Mutating a nanobody against the SWAHA protein

The surface this nanobody covered on the SWAHA protein, from Sauria, combined loops bearing aromatic and aliphatic side chains with neighboring helices, where hydrophobic and charged residues sat together. All structures and binding outcomes described here were computed, not measured.

Target sequence, possibly a single domain: MAAVPLEEAEHQWLVMAAGGQWTQQLHGLLLGDASLAARRDFISGFTALHWAAKSGNCDMVTNIIRAAEKGGARVNVDARSHGGYTALHLAAIHDA

Starting nanobody: EVQLVESGGGLVQAGESLRLSCAASGSTSGIQAMGWYRQPPGKQREGVAAITDADRTYYAESVKGRFAISKANAKNTVYLQMNSLRPEDTAVYYCKVMINFKLYWGQGTQVTVSS

Here is the predicted structure of the unmutated complex.
């Protein structure tokens, strides 16, 4: 049986995550579908973790990992964007 | 400030081709990636094609072999050549770019493929 997709859920997740702030709307989306934690922006290859790290938002990083694990999803912290960046690379760029 | 101007959409018959263009203007130094999403009627947006500043390309499975992405760096422009169009390619196509780790996207251009 195919999952019933939320029409704008993936788009809303990626757009809101790109803002680099952890909101109740982001939390609600992730609680509804933990697989969003691994979802990539098609253009850049960024996940929400990439944007959280680039923004220096440690709470957002923690919340993504915790909420995803609670929902049975695993966040690959070593995932590389299309430009080859991991979240760690982006955190280092933020600190510079 | 960044502005994206899409062009090239329209109405075509199945089997025909279209070429979409998206020109970025304004503060465009440091473009890292460019490409397109589309939103079919009544469905969520989906990625179509992307090209990075190192010319690495990515395609949705549904368009591989039919669509080709390219860019002209001197013009800050990305192109999508859409061949062998099918009615299911009908959608609003949105240009999207990443500049200095920030995403920008346009207002979209309608592509309608009739049978």
């Amino acid at each position: 049986m195919a999952a019933v997709p939320l029409e704008e859920a993936e788009h809303q997740w990626l757009v809101m995550a790109a803002g680099g702030q952890w909101t109740q709307q982001l939390h609600g989306l992730l609680l509804g579908d933990a697989s969003l934690a691994a979802r990539r922006d098609f253009i850049s290859g960024f996940t929400a973790l990439h944007w959280a790290a680039k923004s220096g938002n440690c709470d957002m990083v923690t919340n993504i990992i915790r909420a995803a694990e609670k929902g049975g999803a695993r966040v690959n912290v070593d995932a590389r964007s299309h430009g080859g960046y991991t979240a760690l690379h982006l955190a280092a760029i933020h600190d510079a | 400030e960044v502005q994206l101007v899409e062009s090239g959409g329209g109405l075509v018959q199945a089997g025909e081709s279209l070429r979409l263009s998206c020109a970025a203007s304004g503060s465009t130094s440091g473009i890292q990636a460019m490409g397109w999403y589309r939103q079919p009627p009544g469905k969520q947006r989906e990625g179509v094609a992307a090209i990075t500043d190192a010319d690495r390309t990515y395609y949705a499975e549904s368009v591989k072999g039919r669509f080709a992405i390219s860019k002209a760096n001197a013009k800050n422009t990305v192109y999508l050549q859409m061949n062998s169009l099918r009615p299911e390619d009908t959608a609003v196509y949105y240009c999207k770019v990443m500049i200095n780790f920030k995403l920008y996207w346009g207002q979209g251009t309608q592509v309608t493929v009739s049978s």

Residues are numbered sequentially along each chain, without an antibody numbering scheme. In the starting model, the binder's CDR1, CDR2 and framework met target loop residues Asp41, Phe42, Ile43 and His82, while CDR3 stretched from Asp41 toward Trp51, Lys54 and Ile93. Each design was compared with the parent sequence, meaning the best design up to that point.

1. Y59M and K96V together raised predicted binding. In the binder's CDR3, Val96 kept contact with target Ile43 but gave up the lysine's salt bridge to Asp41, so that charge pair appeared dispensable. CDR2 position 59 only grazed target Phe42, before and after. Valine may have suited the hydrophobic Ile43, although neither mutation was tested alone here. Both entered the parent sequence.

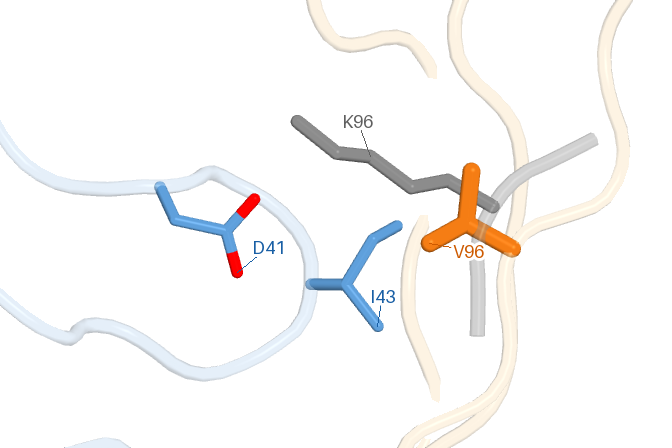
K96V beside target Asp41 and Ile43, with the old side chain in gray, the new one in orange and target residues in blue. These views use one predicted model apiece and draw its polar contacts as dashes; the text follows the consensus of the predictions, so the two can differ.

2. With F101V, predicted affinity fell sharply. The binder's Phe101, in CDR3, had rested against target Lys54, Tyr85, Leu90 and Ile93, and the variant could not be placed reliably. Valine was probably too small to span that largely hydrophobic patch. The parent sequence stayed.

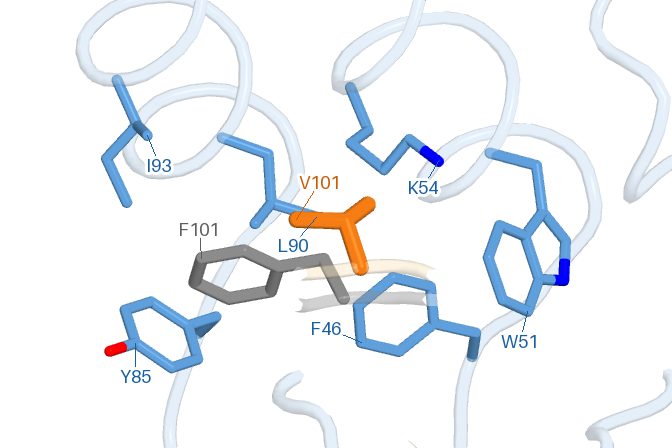
F101V laid onto the parent's pose, near target Lys54, Tyr85, Leu90 and Ile93.

3. The consequence of F101L and L103F was much weaker modelled binding, and both were dropped. The pair removed the ring from binder position 101 and enlarged CDR3's Leu103, which had touched target Ile43 and Trp51. No dependable pose emerged, and either mutation could have contributed.

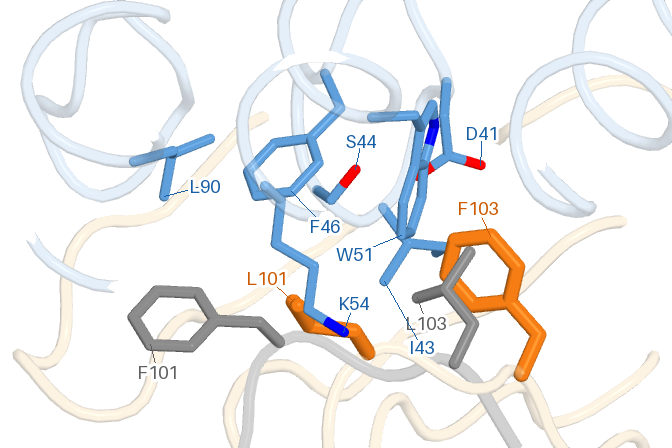
F101L and L103F with target Ile43, Phe46, Trp51, Lys54 and Leu90.

4. A50P with F101W likely made a far poorer binder than the parent sequence, with no convincing pose. CDR2's Ala50 had sat against target Phe42 and Ile43, and proline may have distorted the backbone there. Tryptophan kept binder position 101 aromatic but may have been too bulky. The effects could not be separated, and neither mutation was kept.

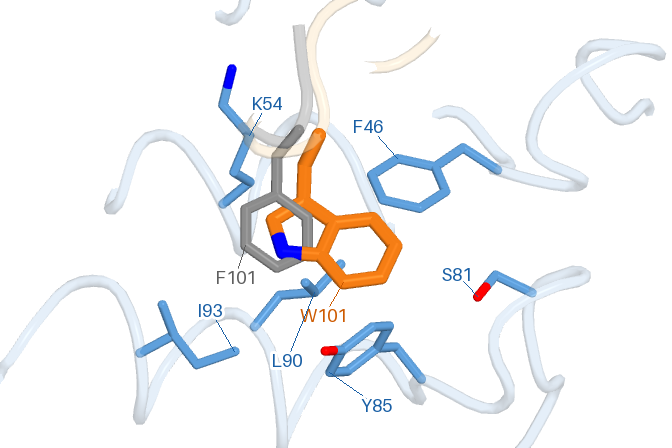
F101W laid onto the parent's pose, near target Lys54, Tyr85, Leu90 and Ile93.

5. M34F and M98S decreased the computed affinity and were discarded. CDR3's Met98 had lain across target Ser44, Phe46 and Trp51, whereas serine only brushed Ser44. Binder Phe101 picked up contact with Phe46, and CDR1 position 34 remained marginal to the interface. Lost hydrophobic cover at 98 was a plausible cause, though not an isolated one.

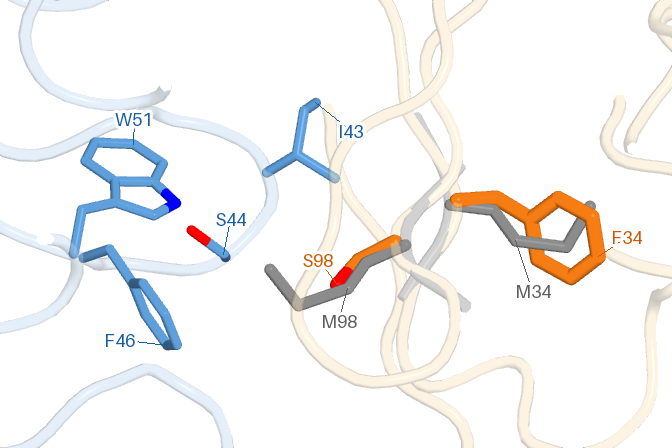
M98S and M34F with target Ile43, Ser44, Phe46 and Trp51.

6. The predicted effect of F101I was strongly unfavorable, and the parent sequence stood. Like valine, isoleucine left the binder without a reliable pose. Hydrophobicity alone seemed insufficient against target Tyr85, Leu90 and Ile93, which apparently suited the size and flat shape of a phenyl ring.

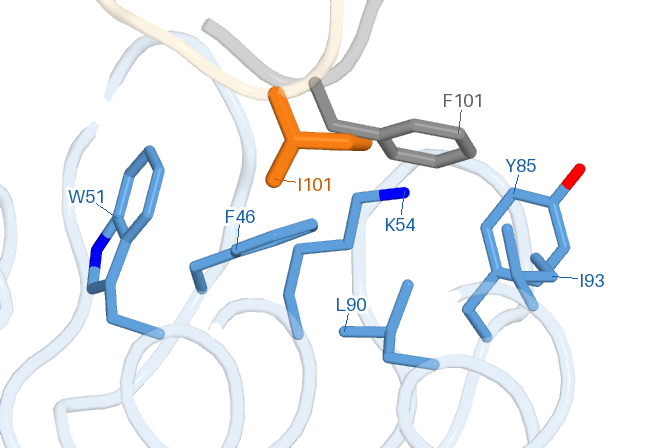
F101I with target Lys54, Tyr85, Leu90 and Ile93.

7. Here A50V and L103W greatly lowered predicted binding and were set aside. Both added bulk where the binder already touched the target, at Phe42 and Ile43 for position 50 and at Ile43 and Trp51 for position 103. Crowding at either site was possible, but the pose was too uncertain to tell.

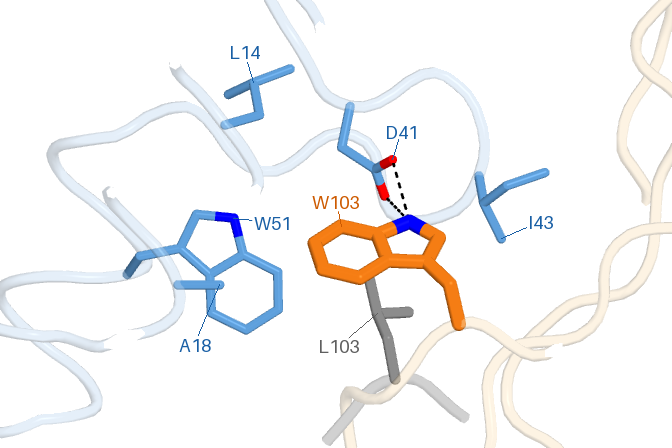
L103W with target Asp41, Ile43 and Trp51.

8. For Y58T and V96Y, the affinity prediction dropped steeply, so neither was retained. Threonine removed the CDR2 ring that had lain against target Phe42 and His82, while tyrosine put a much larger side chain in CDR3 beside target Ile43. Without a trustworthy pose, lost packing could not be distinguished from crowding.

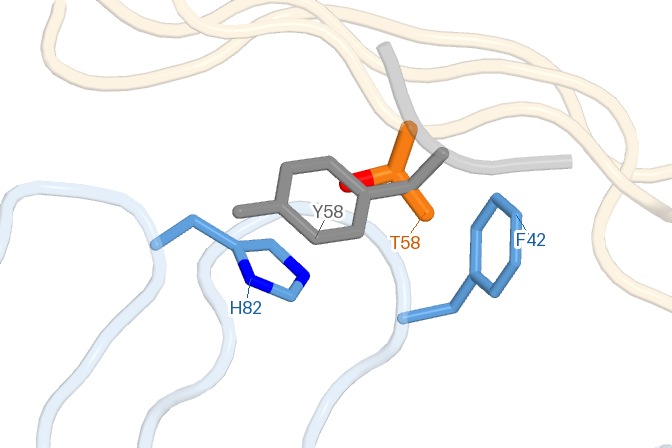
Y58T with target Phe42 and His82.

9. Y58R resulted in much weaker computed binding and was rejected. The binder's Arg58 still touched target Phe42 and His82 and added a hydrogen bond to His82, while binder Arg56 gained one to that residue's backbone. These contacts did not explain the loss. Perhaps a flexible, charged side chain was a poor substitute for a ring between two target rings.

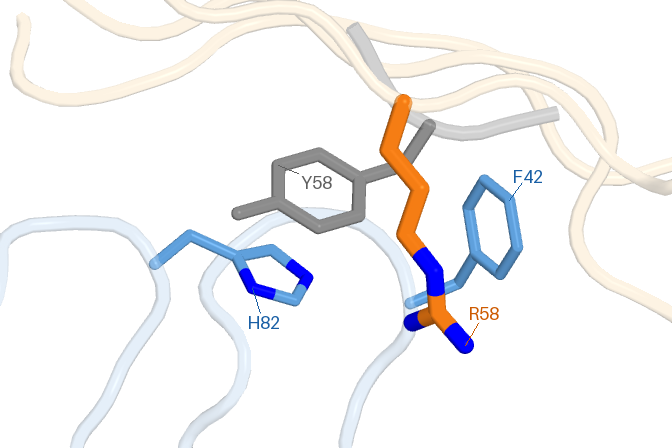
Y58R with target Phe42 and His82.

10. M98F with L103T was likely on par with the parent sequence, which remained in place. The binder's Phe98 covered target Ser44, Phe46 and Trp51 as methionine had, whereas Thr103 lost Ile43 and hardly reached Trp51. Either both mutations were tolerated or a gain at one offset a loss at the other.

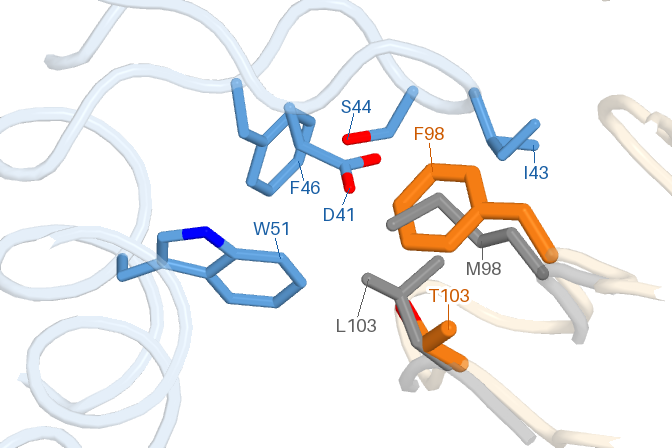
M98F and L103T with target Ile43, Ser44, Phe46 and Trp51.

11. Y58S and L103Y cut the expected affinity severely, and both were left behind. Serine stripped the binder of its ring beside target Phe42 and His82, and tyrosine added bulk near Ile43 and Trp51. No credible pose was found. The result echoed the earlier Tyr58 replacements, though position 103 may have contributed.

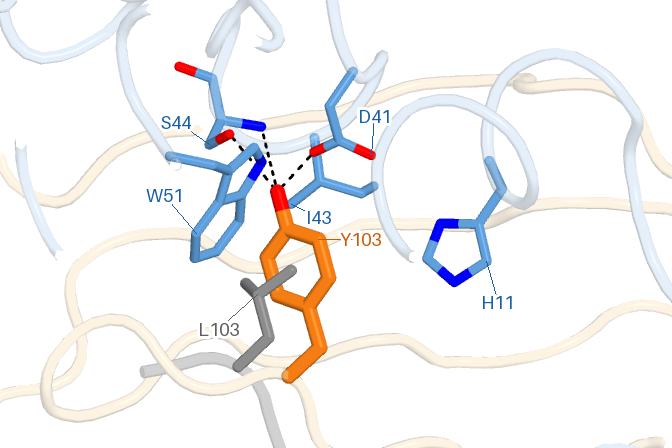
L103Y with target Asp41, Ile43 and Trp51.

12. The modelled effect of A33E was favorable. In CDR1, alanine had touched only target Ile43. Glutamate kept that contact, extended to Ser44 and His82, and hydrogen-bonded to the backbone of Gly83. Bridging these two target loops probably outweighed the packing that binder Gln44 and Arg45 lost against target His11. A33E joined the parent sequence.

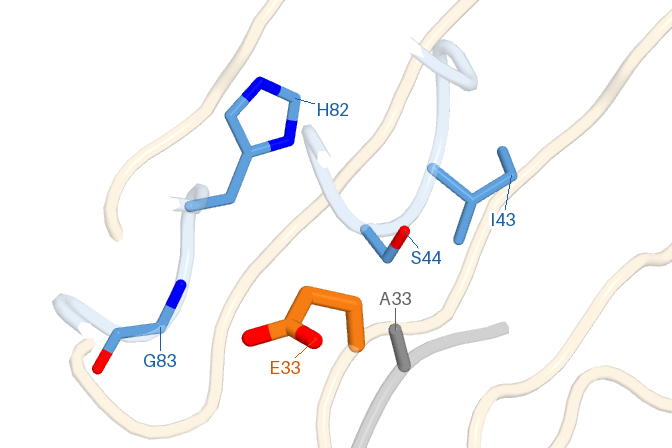
A33E with target Ile43, Ser44, His82 and Gly83.

13. Y58R and M59Y, the latter restoring the original tyrosine, lowered predicted binding drastically and were not kept. Binder Arg58 and Arg56 again hydrogen-bonded to target His82, but Glu33 lost its packing on Ser44 and His82, and Thr52 also lost His82. Position 59 stayed peripheral. Given its earlier result alone, Y58R was the likelier cause.

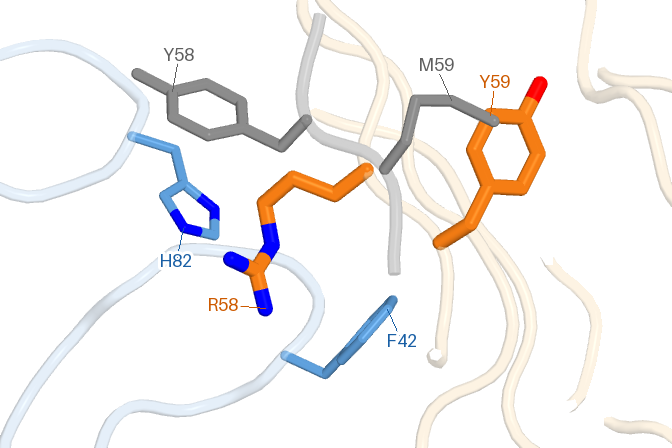
Y58R and M59Y with target Phe42 and His82.

14. With Y58D and L103I, computed affinity went far down, leaving the parent sequence unchanged. Aspartate offered a short, charged side chain where the binder's ring had met target Phe42 and His82, and isoleucine reshaped the residue touching Trp51. The pose was unresolved, but losing Tyr58 was again the stronger suspect.

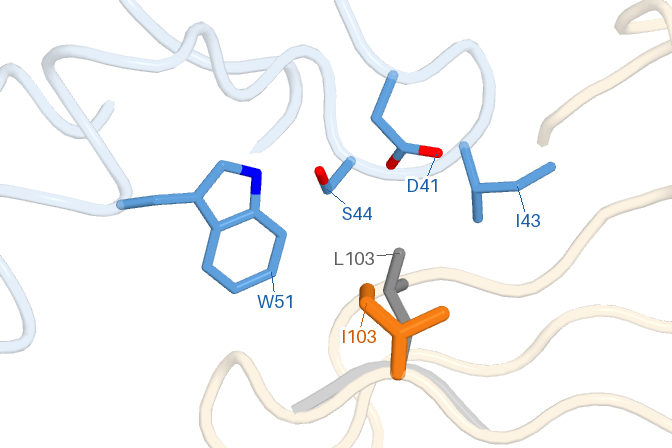
L103I laid onto the parent's pose, near target Ile43 and Trp51.

15. G35L and L103S led to much weaker predicted binding, without a settled pose, and were abandoned. CDR1's Gly35 had only skimmed target Ile43, but there may have been no room for a leucine. Ser103 also removed hydrophobic surface beside target Trp51. Neither effect was isolated.

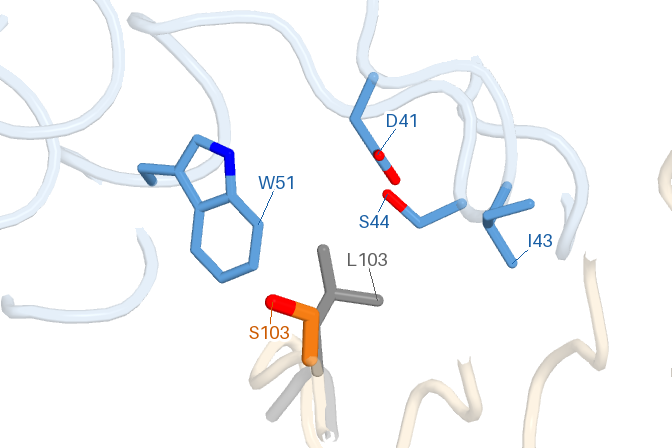
L103S laid onto the parent's pose, near target Ile43 and Trp51.

16. M98L likely bound about as well as the parent sequence and did not replace it. The binder's Leu98 held on to target Ser44 and Phe46 while losing Trp51. A sizeable hydrophobic side chain seemed sufficient here, even without that last contact.

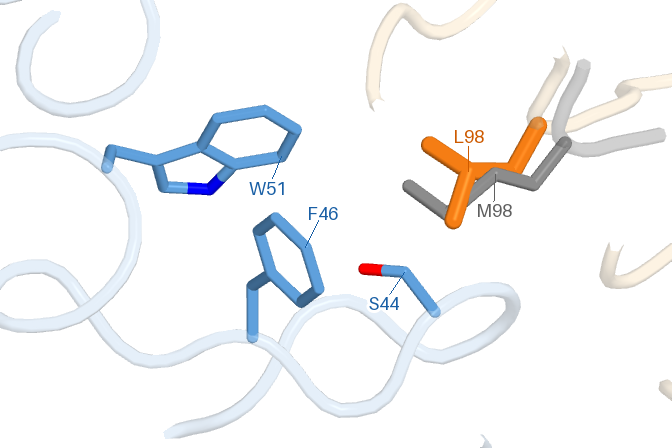
M98L with target Ser44, Phe46 and Trp51.

17. L103F on its own decreased the modelled affinity and was dropped. The binder's Leu103 had touched target Trp51, and phenylalanine added Asp41, Ile43 and Ser44. The wider contact brought no benefit, possibly because the ring crowded the loop or shielded the charged Asp41 from water.

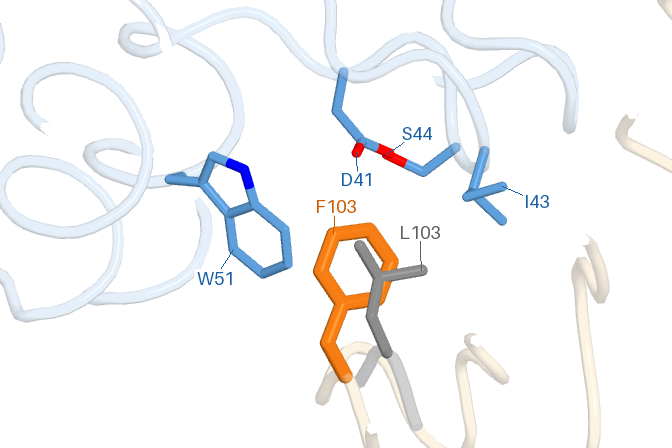
L103F with target Asp41, Ile43, Ser44 and Trp51.

18. The predicted effect of M98F and K102E was favorable. Binder Phe98 retained the contacts with target Ser44, Phe46 and Trp51. CDR3's Lys102 had made no lasting contact, but glutamate formed a salt bridge with target Lys54. Elsewhere, binder Arg45 regained His11 and Glu33 lost Ser44. The charge reversal offered an attractive explanation, though K102E was never tested alone. Both mutations passed into the parent sequence.

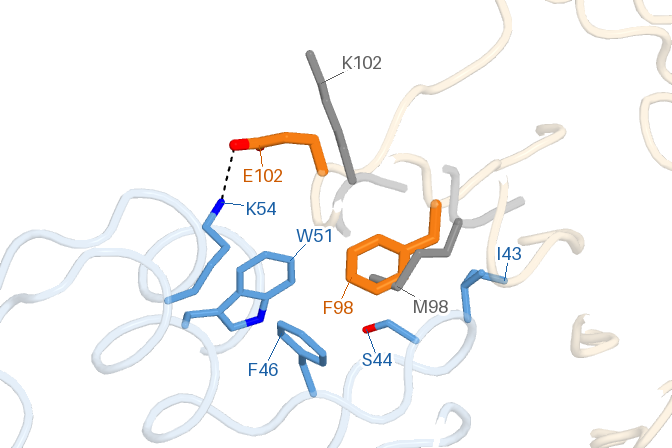
M98F and K102E with target Ser44, Phe46, Trp51 and Lys54.

19. T52Y lowered predicted binding and was not adopted. CDR2's Thr52 had sat against target His82, whereas tyrosine touched Gly83 instead. The larger side chain probably could not fit the spot that threonine had occupied.

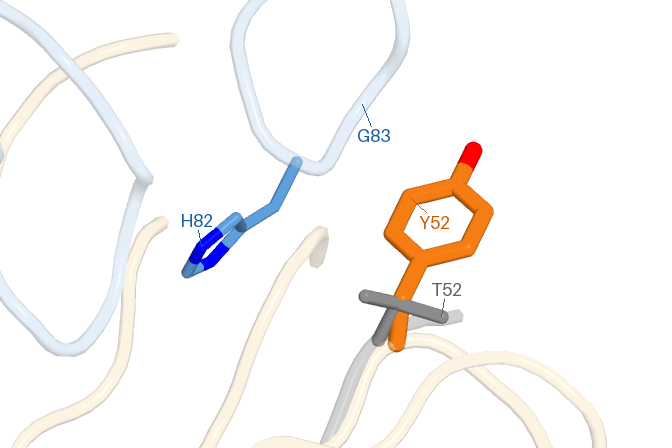
T52Y with target His82 and Gly83.

The best sequence was design 18, carrying A33E, Y59M, K96V, M98F and K102E. It was predicted to bind far better than the starting nanobody, with moderate confidence in the modelled interface.

Final nanobody: EVQLVESGGGLVQAGESLRLSCAASGSTSGIQEMGWYRQPPGKQREGVAAITDADRTYMAESVKGRFAISKANAKNTVYLQMNSLRPEDTAVYYCVVFINFELYWGQGTQVTVSS

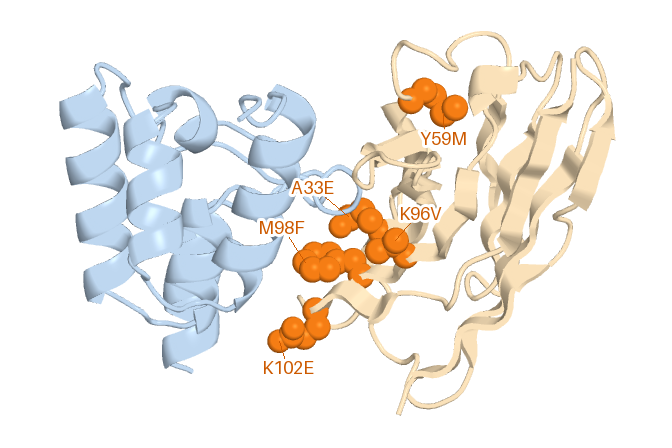
The final complex, with the target in pale blue, the binder in pale orange and side chains that differ from the start as orange spheres.

The predictions favored two aromatic anchors on the binder: Tyr58 against target Phe42 and His82, and Phe101 against Lys54, Tyr85, Leu90 and Ile93. Every design replacing either fared far worse. Binder position 98 suited a substantial hydrophobic side chain over target Phe46, whether methionine, leucine or phenylalanine. Around target Ile43, the best model kept compact Ala50 and Val96, plus framework Tyr37, which hydrogen-bonded to Asp41 and the Phe42 backbone but was never varied.

Among polar contacts, the predictions favored binder Glu33 reaching the target's Gly83 backbone and, less certainly, Glu102 pairing with Lys54. They argued against large rings at binder positions 52 and 103 and, from paired mutations only, against serine at 98 or added bulk at 35 and 50. Extra contacts were no guarantee of better predicted binding, as Y58R and L103F both showed.